Engineer: The target is PTS sugar transporter subunit IIA from Thermoanaerobaculum: MRLDHLLLPEHVLLDIPARTREEVLYFVAQALERSGLVNSAEDLVDHLLEREKLGATVVGHEAAIPHCKLPSLKQVVVAFARTQEPVPFGPEPKDRARFFFFVLSPPDEPAAHLQVLAEIARLLRDRDVEAGLAKVKTPQELLVLLAKRDNA

The starting design is a 93-residue minibinder: NNDDDDDEERERRRRYLEFLIHSRRMLAEELEEAEKDPQLRPYKPEIKELIKAIDALIKELRKDPDLDVPEKLDEIKEAIAELFIEIARDAAQ

This is the structural model for those sequences.
């Protein structure tokens, strides 16, 4: 329900210089490790890559929703990244993403996990939100953008 | 107090029902939107099947308060997660 409450400003990474899928994952995983939410950035990247093998999380309009279960978590964790350039993020050459919503969940919190995924999917259907993802200049502007749409 | 077993069973049943009821509401809202949005309309049969599966499991849980079906809950969770991912993918179309 409150995506802007789950997403901390330090977990909003804007214009990161990642050029590969793995680099995107590592930039975000390192930020979460620095915050103490994740014990090992490498372990998180491994979980995300294993989930990606089950089916690509790229969803079009240069967006992707990388997600996984992470046993060490006590609650759902959300992060956002925007890359400087679109990055390959799926099996097809056209599967490129620039906007990444990360959803990490304890294995025993399925309702919260689904609620966050549903909110992200709903936000990505809104054309004003989609356009705003490219334009926000600060983490706070992103949170304001997301807060307006959480009520819809 | 020796109500620990009752507390654990009550809490498990509460968690299962809360998840199922919440998920059913999310799916019902998507079904309503699918009446209005041609891009969602192809998903109506899948949404209805998930609601049907949820209703069936709610019925089972009400008949057997001690029922412990974590695999069925995981299957429903995964199916709903994949539904929302597919909807987001098609909206990008």
């Amino acid at each position: 329900m409150r995506l802007d409450h789950l997403l901390l400003p330090e977990h909003v990474l804007l214009d990161i210089p990642a050029r590969t899928r793995e680099e995107v994952l590592y930039f975000v995983a390192q930020a979460l490790e620095r915050s103490g939410l994740v014990n090992s950035a490498e372990d998180l990247v491994d979980h995300l890559l294993e989930r990606e093998k089950l089916g690509a999380t790229v969803v079009g309009h240069e967006a992707a929703i990388p997600h996984c279960k992470l046993p060490s978590l006590k609650q759902v964790v959300v992060a956002f990244a925007r890359t400087q350039e679109p990055v390959p993020f799926g099996p097809e050459p056209k599967d490129r993403a620039r906007f990444f919503f990360f959803v990490l969940s304890p294995p025993d919190e399925p309702a919260a996990h689904l609620q966050v995924l549903a909110e992200i999917a709903r936000l990505l259907r809104d054309r004003d939100v989609e356009a705003g993802l490219a334009k926000v200049k600060t983490p706070q502007e992103l949170l304001v953008l997301l807060a307006k749409r959480d009520n819809a | 107090n020796n109500d620990d077993d009752d507390d654990e069973e009550r809490e498990r049943r509460r968690r299962y029902l809360e998840f199922l009821i919440h998920s059913r509401r999310m799916l019902a809202e998507e079904l309503e939107e699918a009446e209005k949005d041609p891009q969602l309309r192809p998903y109506k049969p899948e949404i209805k099947e998930l609601i049907k599966a949820i209703d069936a499991l709610i019925k089972e849980l009400r008949k057997d308060p001690d029922l412990d079906v974590p695999e069925k809950l995981d299957e429903i969770k995964e199916a709903i997660a994949e539904l929302f991912i597919e909807i987001a993918r098609d909206a990008a179309q």

Where is the site?

Analyst: It runs along a target helix from P110 to R125, with hydrophobic L114 and L117 followed by charged E119, R122 and R125. Beside it lie R51, H67 and loop residues including A56 to H61. Nothing here is measured, and every structure and outcome is a computed prediction. Each design is compared with the reference, the best so far. Initially that is the starting binder, which cannot be confidently placed on the target.

Engineer: So its E33 and A81 have no known contacts. Can I order E33->V with A81->S without a predicted loss of binding?

Analyst: Yes, predicted binding holds steady, and the reference stays. V33 finds no steady partner, and S81 only grazes target H113, L114 and L117, probably too lightly to matter.

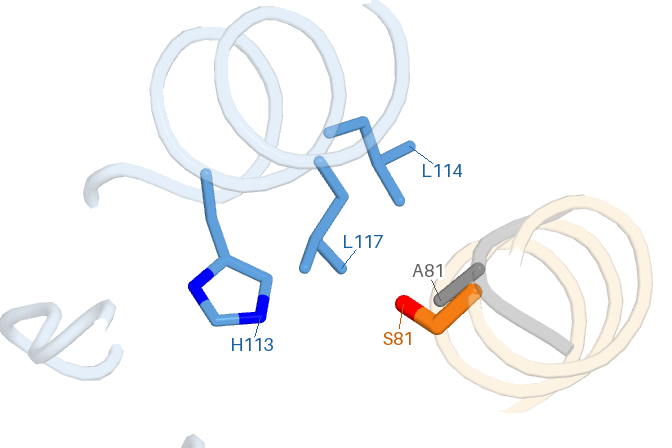
A81->S near target H113, L114 and L117, with the old side chain gray, the new one orange and target residues blue. Each close-up shows one of several predicted models, with close polar atoms joined by dashes; only those that persist from model to model count as bonds in the text.

Engineer: Should I expect E30->K with I87->R, also at unplaced positions, to boost binding?

Analyst: No, expect a decline. Both swaps add positive charge, which may suit an arginine-bearing site poorly, but there is no reliable pose to confirm that.

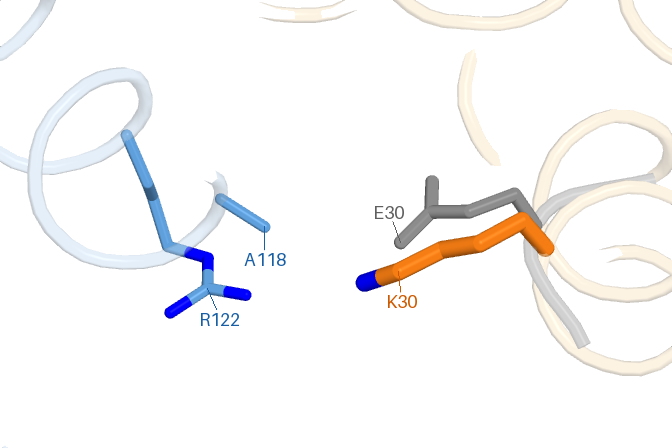
E30->K near target A118 and R122, with the old binder laid onto the new pose.

Engineer: Binder A88 and R89 have no assignable partners either. Does A88->N with R89->I raise, lower or preserve predicted binding?

Analyst: It lowers it. Helix 3 trades a methyl for a polar amide and a charge for a branched hydrophobe. Placement remains uncertain, so contacts cannot explain the drop.

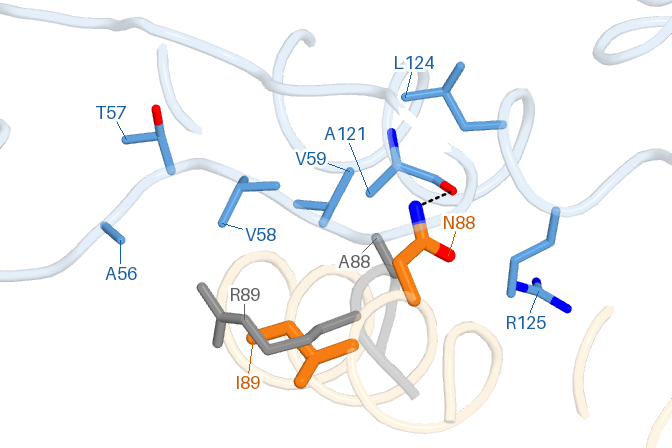
A88->N and R89->I near target A56, V59, A121 and R125.

Engineer: Does N2->D with E46->Q show enhanced predicted affinity over the unplaced reference?

Analyst: No, it is comparable, and neither swap is kept. Neither D2, in a binder loop, nor Q46, in helix 2, contacts the target consistently, which may be why.

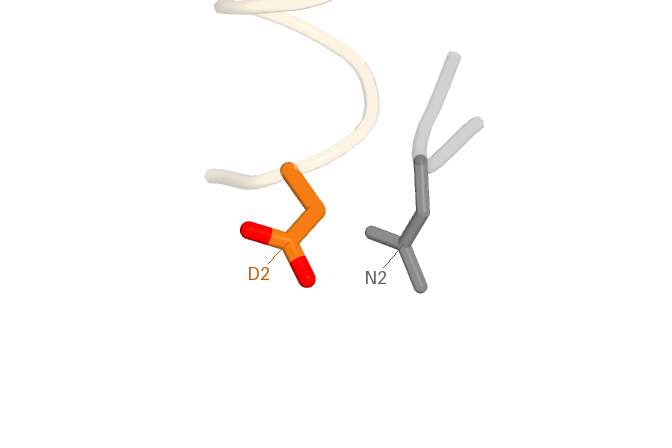
N2->D, with the old binder laid onto the new pose and no target residue close enough to draw.

Engineer: Still without starting contacts to go on, can I order E29->D with A81->E and expect to keep binding?

Analyst: Yes, binding is predicted to improve, and this becomes the reference. The binder now has a defined pose, with E81 in helix 3 hydrogen-bonding to target H113 and resting against L117. Glutamate offers a polar tip on a stem that can pack. D29 has no steady contact, so E81 seems the likelier contributor, though the swaps are not separated.

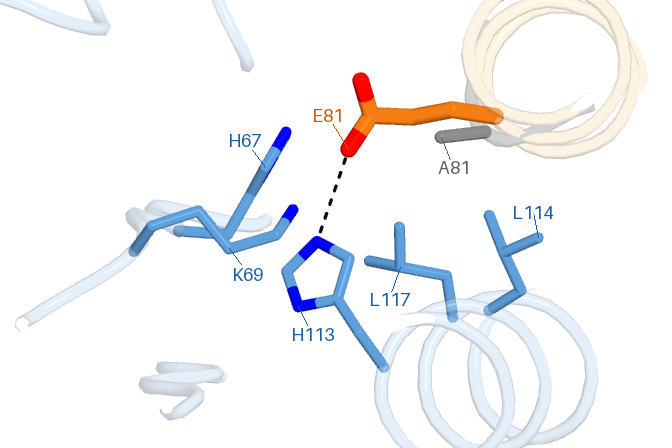
A81->E among target H67, K69, H113, L114 and L117.

Engineer: Binder I80 lies against target L114, while E81 meets H113 and L117. Should I expect I80->V with E81->T to boost binding?

Analyst: No, expect a steep decline. The pose becomes unreliable again. Both side chains shorten and may no longer reach their partners.

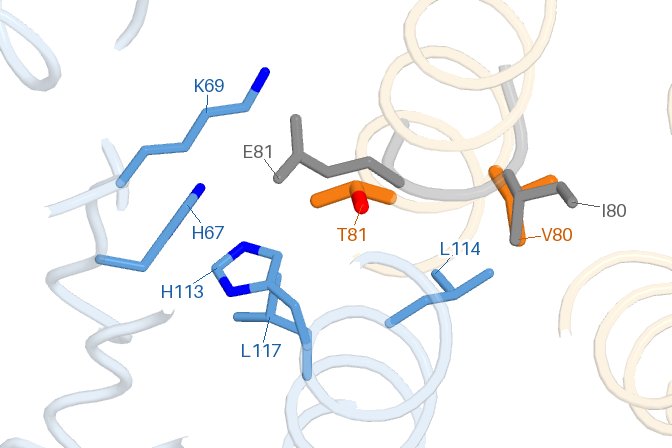
E81->T and I80->V near target H113, L114 and L117.

Engineer: Binder M26 covers target L114 and Q115, and R89 hydrogen-bonds to the target's A56 backbone and leans on V59. What do M26->T and R89->L do to predicted binding?

Analyst: They lower it. T26 only brushes target Q115, A118 and R122, and L89 skims V59 and G60. Threonine lacks methionine's reach and leucine's side chain cannot hydrogen-bond, so either could be responsible.

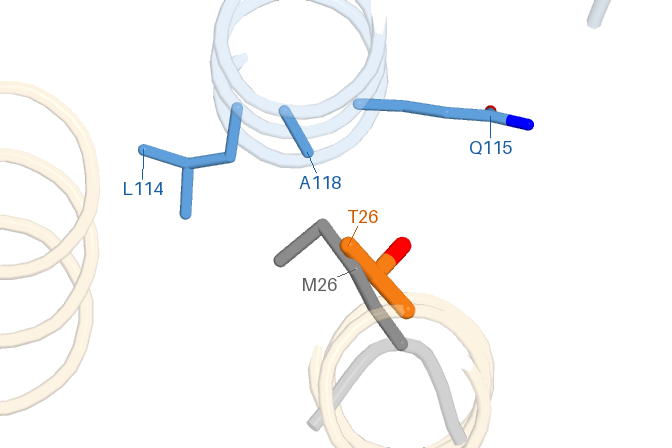
M26->T near target L114, Q115 and A118.

Engineer: E81->M with R89->K replaces the residues bonded to target H113 and A56. Is predicted affinity enhanced?

Analyst: No, it is greatly diminished, and no dependable pose remains. Methionine keeps length but lacks the carboxylate, while lysine keeps charge but lacks arginine's broad hydrogen-bonding head. Those specific polar groups may matter.

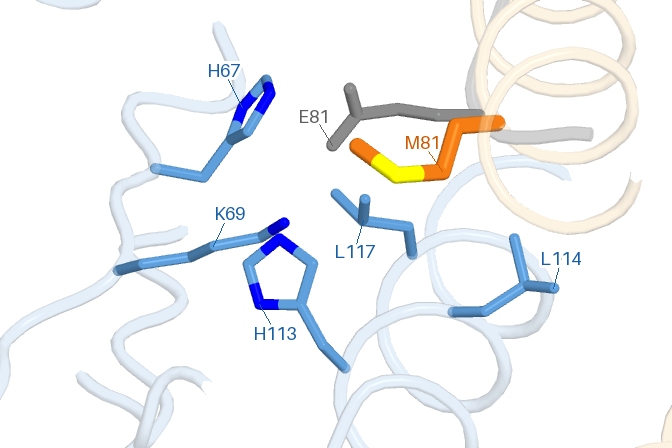
E81->M near target H67, H113 and L117.

Engineer: Binder D29 has no steady partner. K77 lies against target P110 and L114, close to the like-charged K69. Can I order D29->R with K77->G without a predicted loss?

Analyst: Yes, predicted binding improves, and both swaps enter the reference. R29, in helix 1, forms a salt bridge with target E119, despite nearby R122. G77 hardly reaches L114 but removes a likely repulsion with K69. Either change could help. Elsewhere, binder E81 gains packing with target H67 and binder I85 with I65, while binder E30 loses its bridge to R125.

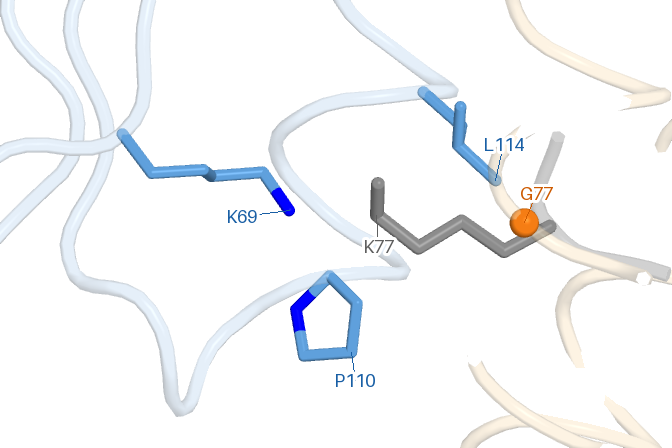
K77->G beside target K69, P110 and L114.

Engineer: Binder D4 and E33 lack steady contacts, and I85 sits against target I65 and H67. Should I expect a boost from D4->G, E33->D and I85->L?

Analyst: Yes, a boost is predicted, and all three carry forward. G4 has no steady partner, D33 grazes target R122, and L85 rests on H67. These small contact changes do not explain the gain.

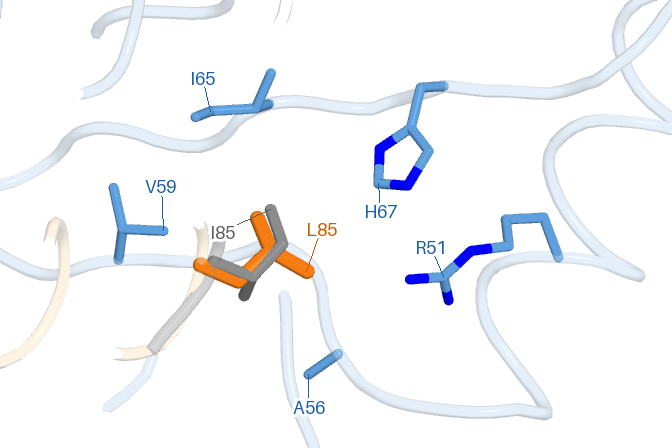
I85->L near target V59, I65 and H67.

Engineer: Binder I80 contacts target L114, and I87 contacts R125. Does I80->M with I87->L raise, lower or preserve predicted binding?

Analyst: It raises it greatly, giving a new reference. M80 still lies against target L114, while L87 only skims R125. Binder D33 gains salt bridges to target R122 and R125, binder F84 gains packing with L114, and binder D37 loses its bridge to R125. Replacing two stiff, beta-branched isoleucines may let the helices settle more closely, though neither swap is isolated here.

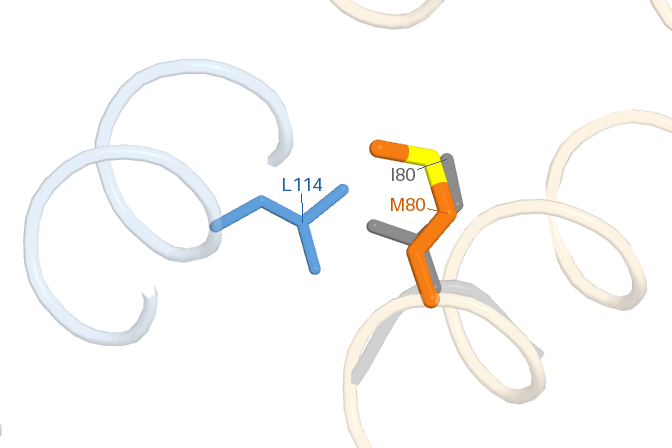
I80->M beside target L114.

Engineer: Binder N2 has no steady partner, and L87 skims target R125. Does N2->S with L87->I show enhanced predicted affinity?

Analyst: No, it is diminished. S2 also lacks a partner, and I87 lightly touches target A121 and R125. That hints at a preference for leucine at 87, but the contacts show little reason for it.

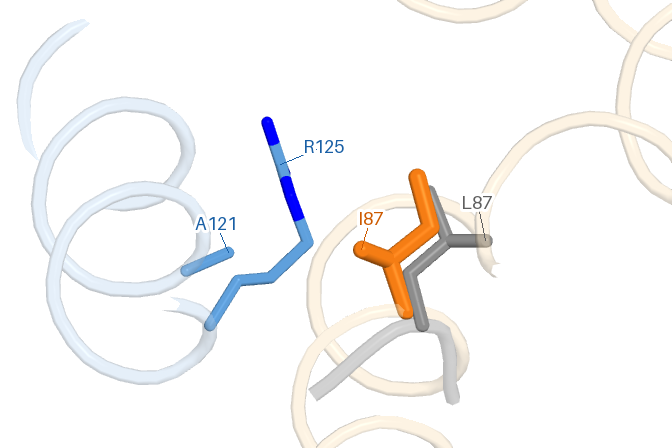
L87->I near target A121 and R125.

Engineer: Binder D33 bridges target R122 and R125, while Y43 makes no steady contact. Can I order D33->E with Y43->D and expect binding to hold?

Analyst: No, predicted binding drops. E33 merely brushes target R122, and D43 has no partner. Target R125 loses its bridge to binder E30 and its packing with L40, and instead lies against binder L87 with a backbone hydrogen bond. The longer acid may fit this charged cluster less well, although Y43->D could act indirectly.

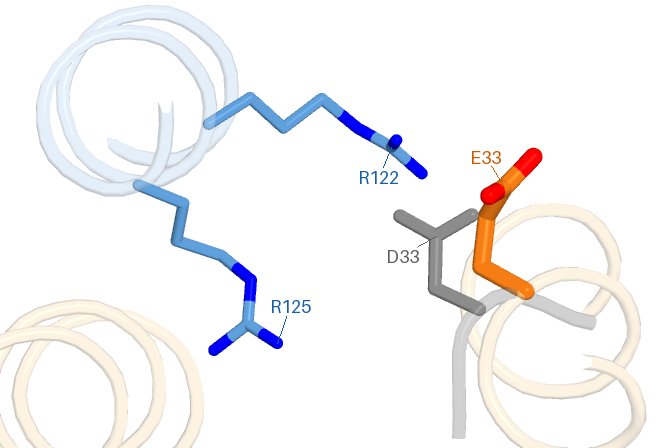
D33->E near target R122 and R125.

Engineer: Binder E30 and D33 each bridge target R122 and R125. Should I expect E30->A with D33->E to boost binding?

Analyst: No, expect a decline. A30 loses contact, while E33 keeps both bridges, so glutamate can reach the arginines from there. Removing the acid at 30 is a plausible cause, but a cost from E33 cannot be excluded.

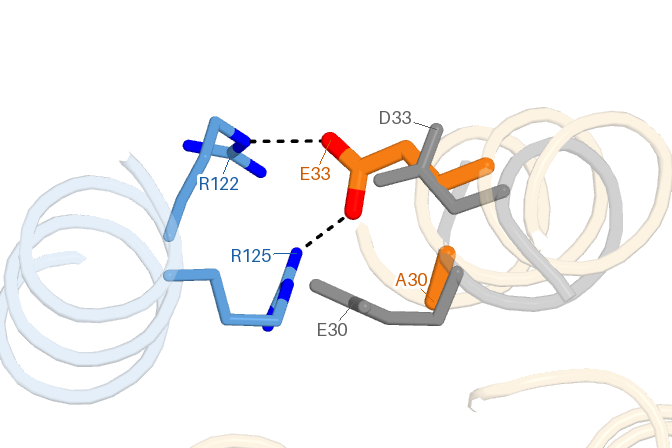
D33->E and E30->A near target R122 and R125.

Engineer: Binder M80 rests on target L114. E81 now bridges target R51, hydrogen-bonds to H67 and lies against H67 and L117. What do M80->F and E81->A do to predicted binding?

Analyst: They lower it sharply, and the pose shifts. F80 moves onto target A118, and A81 keeps only L117. Binder M26 loses target L114 and Q115, and binder F19 trades P110 for Q115. The bulky ring, the missing carboxylate or both may displace the binder.

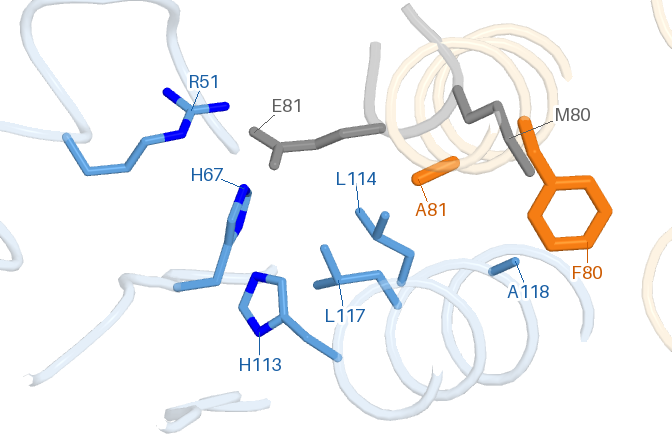
E81->A and M80->F near target R51, H67, L114, L117 and A118.

Engineer: Binder H22 contacts target A111, R29 bridges E119 and lies against R122, and G77 grazes L114. Do H22->Y, R29->K and G77->D together enhance predicted affinity?

Analyst: No, they diminish it. Y22 keeps target A111, and D77 gains a salt bridge to K69. K29 loses the E119 bridge but stays against the like-charged R122, which may outweigh that gain.

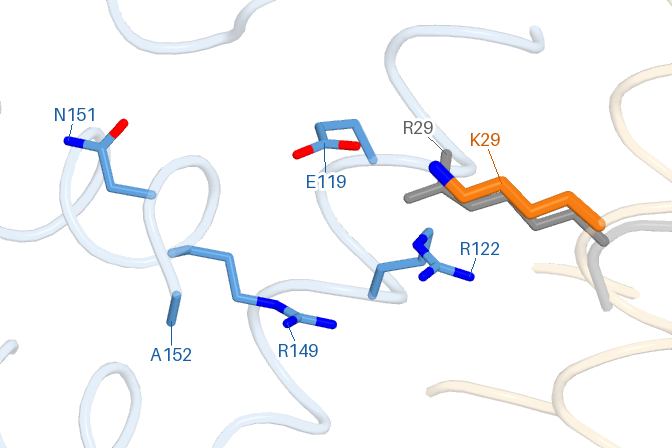
R29->K near target E119 and R122.

Engineer: Which design is best overall?

Analyst: The one completed by I80->M and I87->L. Relative to the start, it also carries D4->G, E29->R, E33->D, K77->G, A81->E and I85->L. It is predicted to bind far better than the start, with a confidently modelled interface.

Its sequence is: NNDGDDDEERERRRRYLEFLIHSRRMLARELEDAEKDPQLRPYKPEIKELIKAIDALIKELRKDPDLDVPEKLDEIGEAMEELFLELARDAAQ

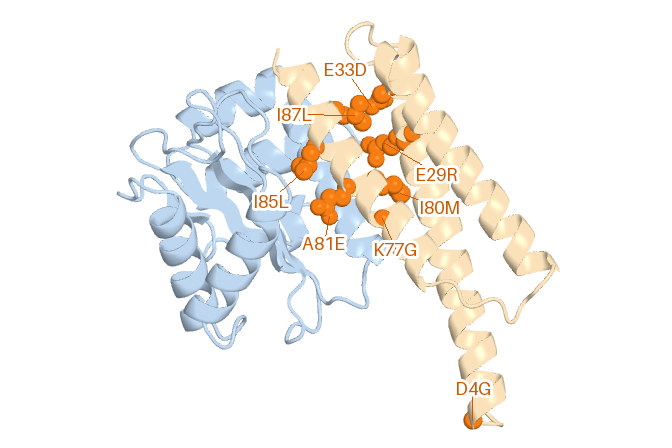
The final complex, with the target pale blue, the binder pale orange and side chains that differ from the start as orange spheres.

Engineer: What does this target want from a binder?

Analyst: The predictions favor hydrophobic cover around target L114, from binder F19, M26, M80 and F84. They also favor matched charges, with binder E30 and D33 facing target R122 and R125, and R29 facing E119. Along helix 3, they favor glutamate at 81 for target R51 and H67, and arginine at 89 for the backbone of the target's A56 and V58. Leucines at 85 and 87 accompany gains, for less clear reasons.

They argue against removing the acids at 30 or 81, shortening M26, putting a bulky ring at 80, or replacing R29 or R89 with lysine. Even lengthening D33 to glutamate accompanies losses. Because the swaps come in groups, each single-position preference remains an inference.